Biochemist: The target is a probable molybdenum cofactor guanylyltransferase from Chloroflexota: MLSVAVQAGGQSTRMGENKALKPFLGNPLIQRVVTRLAPIADEILVTTNQPADFAFLGLPLFPDLKPGRGPLGGLYTALVSAQNPVVAVVACDMPFVNAELLEAAASLLVTEEADVVIAKTPEGFEPLHAVYRREACIQAIEAAIAQDQWRMVSWFPAVNVRVLTLDEVDRYDPARLAFWNVNTPEDFTEAEQRARLSE

The starting binder is this nanobody, numbered sequentially: QVQLQESGGGLEQPGGSLRLSCATSGVIISNYSTGWYRQAPGKQRELVATFSISGITGYADFVEGRFTISRDNAKNTVYLQMNGLRPEDTAVYYCHALRFNRREKRLDEYWGQGTQVTVSS

Predicted starting complex, target first:
Amino acid sequence: MLSVAVQAGGQSTRMGENKALKPFLGNPLIQRVVTRLAPIADEILVTTNQPADFAFLGLPLFPDLKPGRGPLGGLYTALVSAQNPVVAVVACDMPFVNAELLEAAASLLVTEEADVVIAKTPEGFEPLHAVYRREACIQAIEAAIAQDQWRMVSWFPAVNVRVLTLDEVDRYDPARLAFWNVNTPEDFTEAEQRARLSE
Amino acid sequence: QVQLQESGGGLEQPGGSLRLSCATSGVIISNYSTGWYRQAPGKQRELVATFSISGITGYADFVEGRFTISRDNAKNTVYLQMNGLRPEDTAVYYCHALRFNRREKRLDEYWGQGTQVTVSS
């Protein structure tokens, strides 16, 4: 049983408005992310501090339980709010989010008894395209928060982290498009052109 | 089987009003989040207004309080009341319905054929 939590952030990026609602191939960007992940999800939920803006998705919406604390607060909220023991957590600004990679990560989490399955690229960990064992991760994050540690991966030493190799990532995503965050109008244009060529 | 049929578009003067209707069949519209999108020539389709399953409304910033979305469950119909029309509102307006189908693990999405709204410059 896999929950998928889409993080619509704690606040708008203000590309004049919330980028999660900007059109991507004619639909709000967050709707594209949800559409791509629906086939692997037994549950989909959205974390957001602007629930009225995302009500159109018809999905459960959860405001940050730890507001003003950056991405770890959002991750915590996603894990607490999910109903299933395994949770995939993704950012809403990843138009190429990879369902097969996340499904493979969820399988590894169970078969290898890991608490986190996550890619590490030369740019770092990808915690907003990763799979988490709900209870163990909540406990570790709460312990880190109690020590005033709010960096996104500060709690990893307290749990069993299974890092995907680049070869394992490349099997599902050879161009590593999954980790591409779109932020600017130029990013949107480039990502849309890429999607039109490959989809 | 599912059909969304828009009506109520047309030509209007700046400052004028139009009321768009979307008659739906093949679904119970109260089980869907519904909305209106628009597409002007040379632009991407963009969200105008939403009416969630639970009745929460949302509006794009450019609406600036001029439009109102509503739903009549008994008539299985969604409306967009458009007041204070401007030339930049000229576009094809599409009715939209969306629901996460937990059983089939997909988003069920339906579009109307669109109705033209033209506001003279």

Structural biologist: All structures and binding outcomes here are predictions from modeled complexes, not measurements.

Biochemist: The first round is Ile56Trp, in the binder's CDR2, where isoleucine touches target Ala55. Is the variant predicted to bind more tightly than the starting design?

Structural biologist: Yes, much more tightly, so it carries forward. Tryptophan reaches both Ala52 and Ala55 on a target helix, and its broad ring probably buries more nonpolar surface.

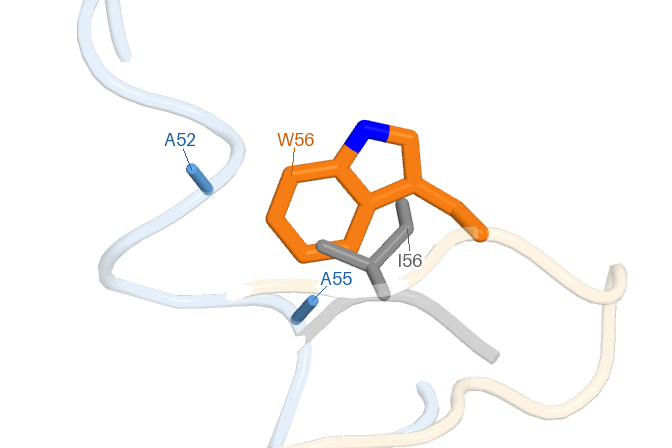
Ile56Trp beside target Ala52 and Ala55, with the old side chain gray, the new one orange and target residues blue. In every panel, a dashed line is a polar contact in that particular model; the text counts only contacts that most of the models share.

Biochemist: In CDR3, the binder's Phe100 rests against target Ala38, Ala41, Ile44 and Leu59. Would you keep Phe100Leu or drop it?

Structural biologist: Drop it; predicted binding suffers badly. Leucine retains Ile44 and Leu59 but loses both alanines, apparently too small to span this hydrophobic patch.

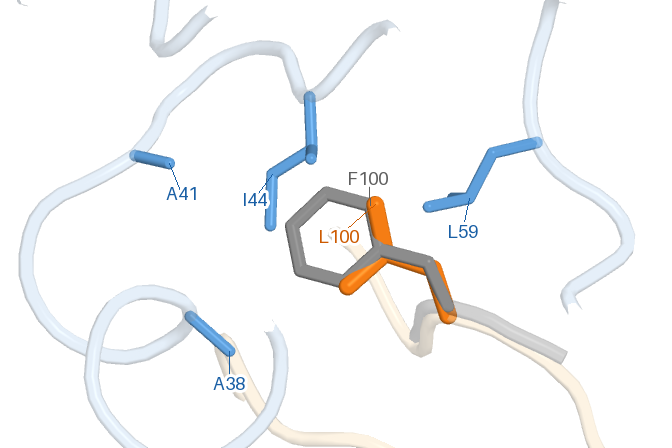
Phe100Leu with target Ala38, Ala41, Ile44 and Leu59.

Biochemist: The binder's Ile53, in CDR2, contacts target Gly58. Should I expect Ile53Pro to leave binding intact or change it?

Structural biologist: Expect a change for the better, so it joins Ile56Trp. Proline still contacts Gly58, while the binder's Trp56 trades target Ala52 for Leu61. Proline may stiffen the loop in a favorable shape.

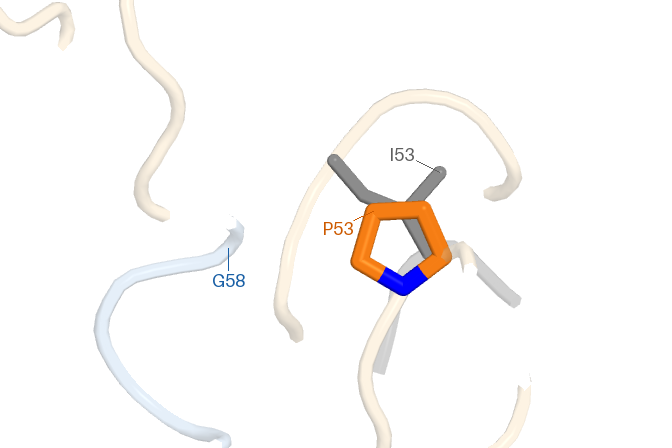
Ile53Pro with target Gly58.

Biochemist: The binder's own Gly58, also in CDR2, just grazes target Ala52. Does Gly58Asn bring stronger predicted binding than the best design so far?

Structural biologist: No, it weakens sharply. Asparagine presses against Ala52, and although some other contacts form, binder Leu47, Thr50 and Trp56 lose target Phe56, Ala55 and Leu61, respectively. There may be little room for a side chain here.

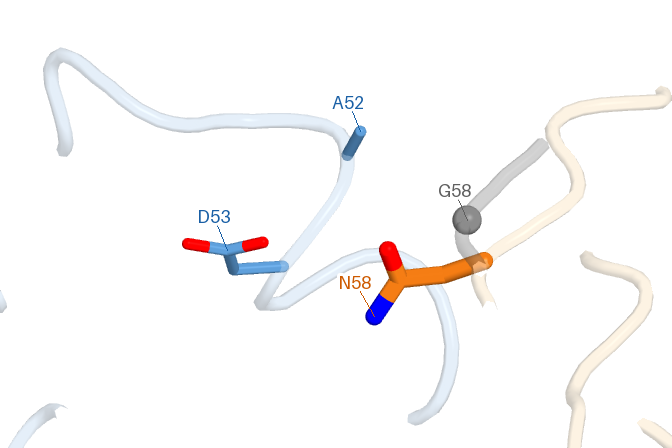
Gly58Asn with target Ala52 and Asp53.

Biochemist: The binder's Leu107, in CDR3, lies against Val34 and Thr35 on a target helix. Is Leu107Val predicted to bind more tightly than the best design so far?

Structural biologist: No, more weakly. Valine touches the same pair, but being shorter it probably fits less snugly. Elsewhere, binder Leu98 gains target Gln31 and binder Trp56 loses target Leu61.

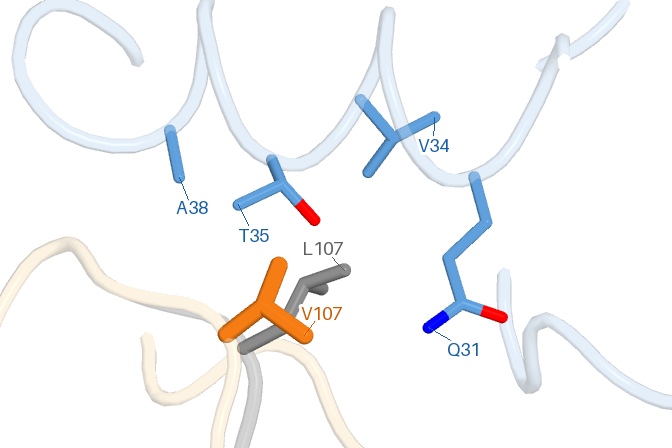
Leu107Val with target Gln31, Val34, Thr35 and Ala38.

Biochemist: Leu107Ala replaces that same leucine over target Val34 and Thr35. Keep it or drop it?

Structural biologist: Drop it; modeled binding falls steeply. Alanine makes no steady contact, the binder shifts, and its Leu98 loses target Phe56 and Leu57. The leucine seems to help anchor the whole loop.

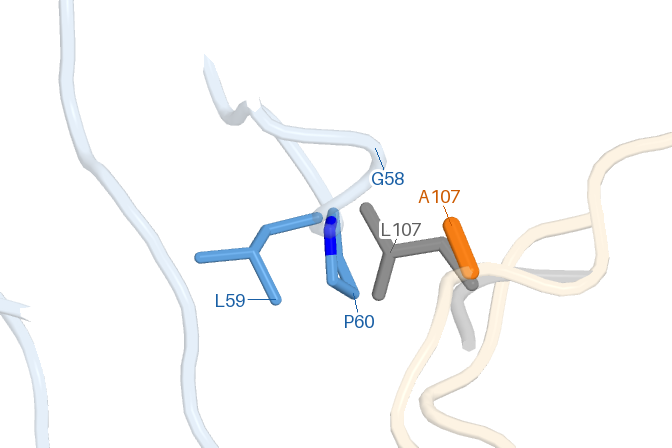
Leu107Ala near target Gly58, Leu59 and Pro60, with the earlier binder overlaid on the variant's pose.

Biochemist: And should I expect Leu107Ser, at that spot, to preserve binding or change it?

Structural biologist: Expect it to be much worse. No reliable placement of the binder emerges, so there are no contacts to interpret. A small polar group presumably cannot replace leucine's nonpolar bulk.

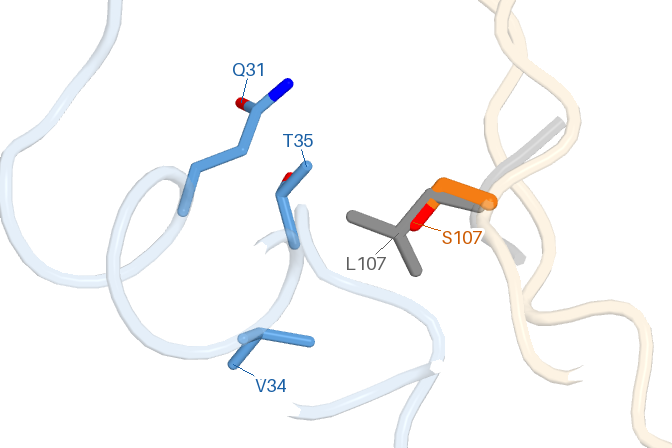
Leu107Ser overlaid on the earlier design's pose, with target Gln31, Val34 and Thr35.

Biochemist: Back to the binder's Phe100, on the patch around target Ile44 and Leu59. Does Phe100Trp give stronger binding than the best design so far?

Structural biologist: No, predicted binding weakens. Tryptophan keeps Ala41, Ile44 and Leu59, but loses Ala38 and reaches the target's Asp42 and Glu43. The larger ring seems to spill onto the acidic rim.

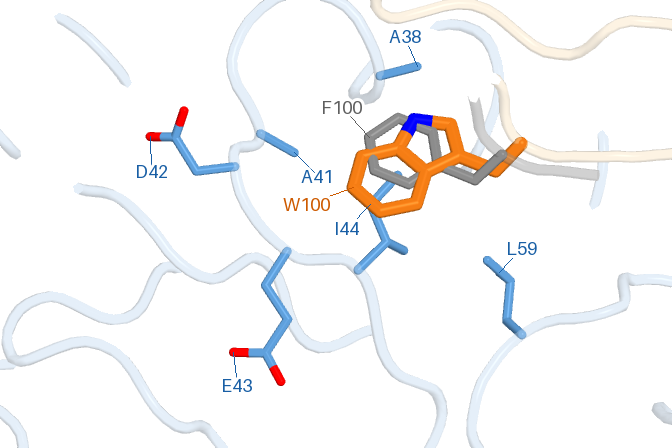
Phe100Trp with target Ala38, Ala41, Asp42, Glu43, Ile44 and Leu59.

Biochemist: The binder's Arg102, in CDR3, only brushes target Asp42 and Glu43. Is Arg102Lys predicted to bind more tightly?

Structural biologist: No, binding is essentially unchanged, and arginine stays. Lysine lies against Asp42 and preserves the positive charge, which may be all this acidic edge needs.

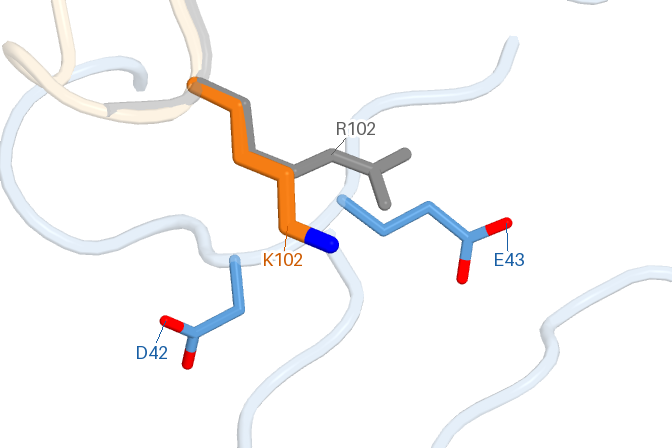
Arg102Lys with target Asp42 and Glu43.

Biochemist: In CDR1, the binder's Ser33 hydrogen-bonds to the backbone of target Ala55 and Phe56, and nestles against Phe56. Would you keep Ser33Tyr?

Structural biologist: Drop it; predicted binding is far weaker. The binder adopts a different pose, with tyrosine against target Pro60. The ring is probably too bulky for a site where a short hydroxyl meets the backbone.

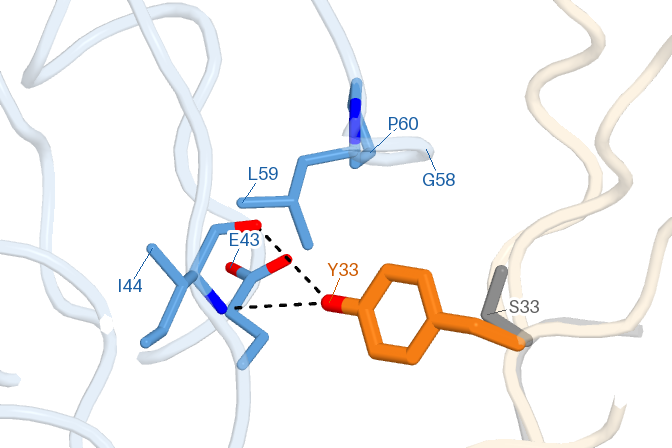
Ser33Tyr near target Glu43, Ile44, Gly58, Leu59 and Pro60, with the earlier binder overlaid on the variant's pose.

Biochemist: Leu107His puts a ring where the binder's leucine meets target Val34 and Thr35. Should I expect binding to hold or change?

Structural biologist: Expect a large change for the worse. The model cannot place this variant with confidence. Histidine has bulk but is flat and polar, so the site likely needs aliphatic character as well as size.

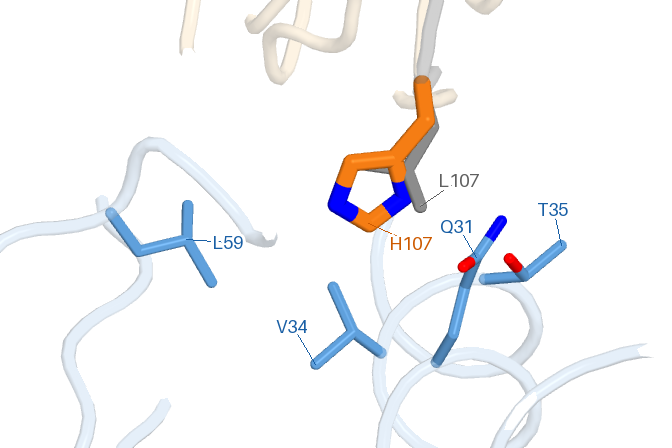
Leu107His overlaid on the earlier design's pose, with target Gln31, Val34, Thr35 and Leu59.

Biochemist: Phe100Ile replaces the binder's ring amid target Ala38, Ala41, Ile44 and Leu59. Does stronger binding result?

Structural biologist: No, predicted binding drops heavily, and the pose is uncertain. Taken with leucine and tryptophan, this suggests that the patch favors phenylalanine's particular size and flat shape.

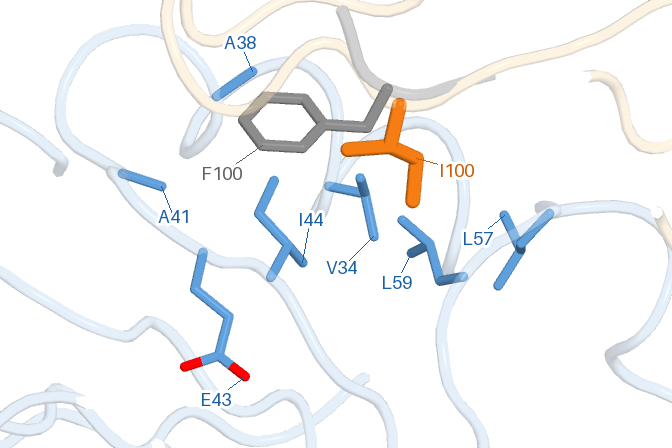
Phe100Ile overlaid on the earlier design's pose, with target residues including Ala38, Ala41, Ile44 and Leu59.

Biochemist: The binder's Glu109, in CDR3, hydrogen-bonds to target Gln31. Is Glu109Lys predicted to bind more tightly than the best design so far?

Structural biologist: No, far more weakly, with no dependable pose. Lysine reverses the charge and cannot accept a hydrogen bond from glutamine, either of which could matter.

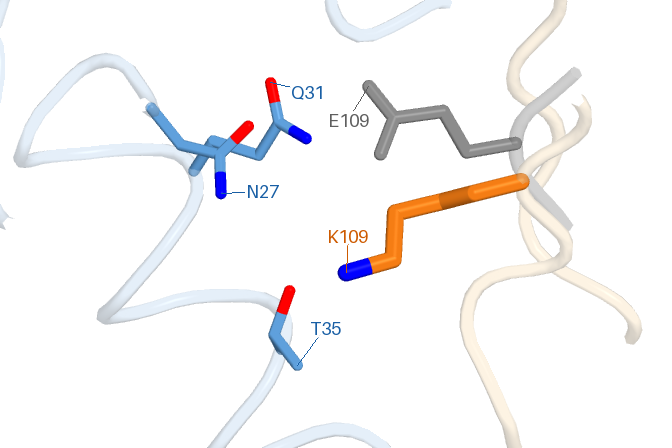
Glu109Lys with target Asn27, Gln31 and Thr35.

Biochemist: What about Glu109Asp, at the same link to target Gln31: keep or drop?

Structural biologist: Drop it; predicted binding suffers, though less than with lysine. The hydrogen bond survives, but the shorter side chain may tug the binder out of position. Its Trp56 trades target Leu61 for Ala55, and its Leu98 picks up target Gln31.

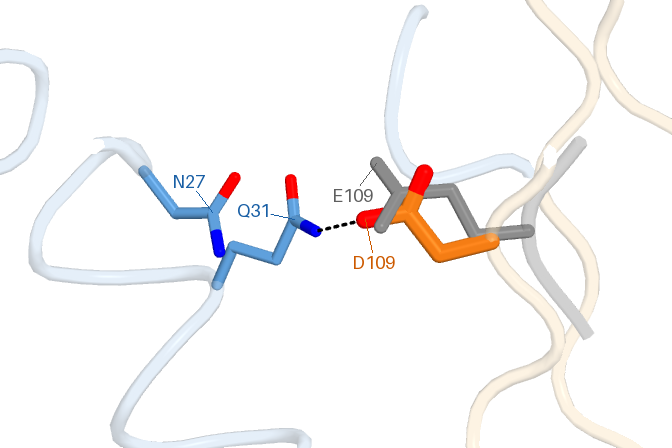
Glu109Asp with target Asn27 and Gln31.

Biochemist: The binder's Thr57, in CDR2, makes only glancing contact with target Ala52. Should I expect Thr57Ile to leave binding intact or change it?

Structural biologist: Expect a change for the better, so it is kept. Isoleucine also scarcely reaches Ala52, so the contacts don't explain the gain.

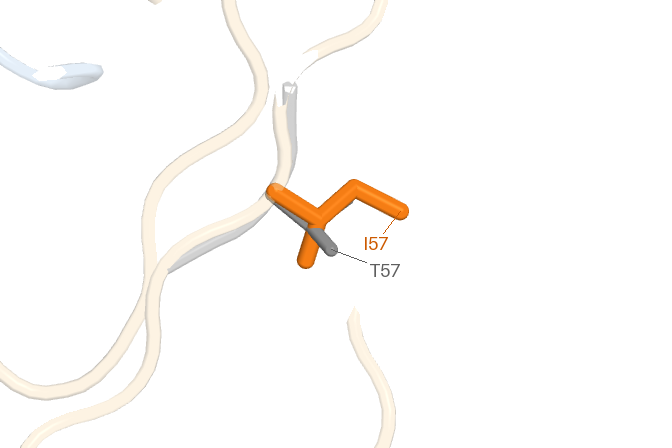
Thr57Ile, with no target residue close enough to be drawn.

Biochemist: Which design comes out best overall?

Structural biologist: Ile53Pro/Ile56Trp/Thr57Ile, which has a confidently modeled interface and is predicted to bind far better than the start: QVQLQESGGGLEQPGGSLRLSCATSGVIISNYSTGWYRQAPGKQRELVATFSPSGWIGYADFVEGRFTISRDNAKNTVYLQMNGLRPEDTAVYYCHALRFNRREKRLDEYWGQGTQVTVSS

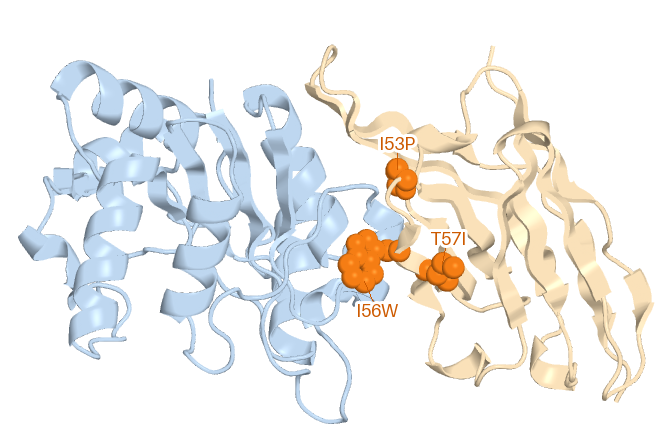
The final complex, with the target pale blue, the binder pale orange and the side chains that differ from the start as orange spheres.

Biochemist: So what does this target want from a binder?

Structural biologist: The predictions favor closely fitted nonpolar side chains in CDR3: Phe100 on the patch around target Ile44 and Leu59, and Leu107 on target Val34 and Thr35. Binder Leu47, Thr50 and Leu98 surround target Phe56, though edits there are untested.

Among the polar contacts, they favor a small Ser33 against the target's backbone and Glu109 reaching target Gln31. Binder Lys105 forms a salt bridge with target Asp42, and either arginine or lysine suits position 102 nearby.

In CDR2, they favor proline at 53, isoleucine at 57 and a broad tryptophan at 56, which ends up against target Pro51 and Leu61. They argue against added bulk at binder positions 33 and 58, a smaller or larger residue at 100, a smaller or polar one at 107, and shortening Glu109 or reversing its charge.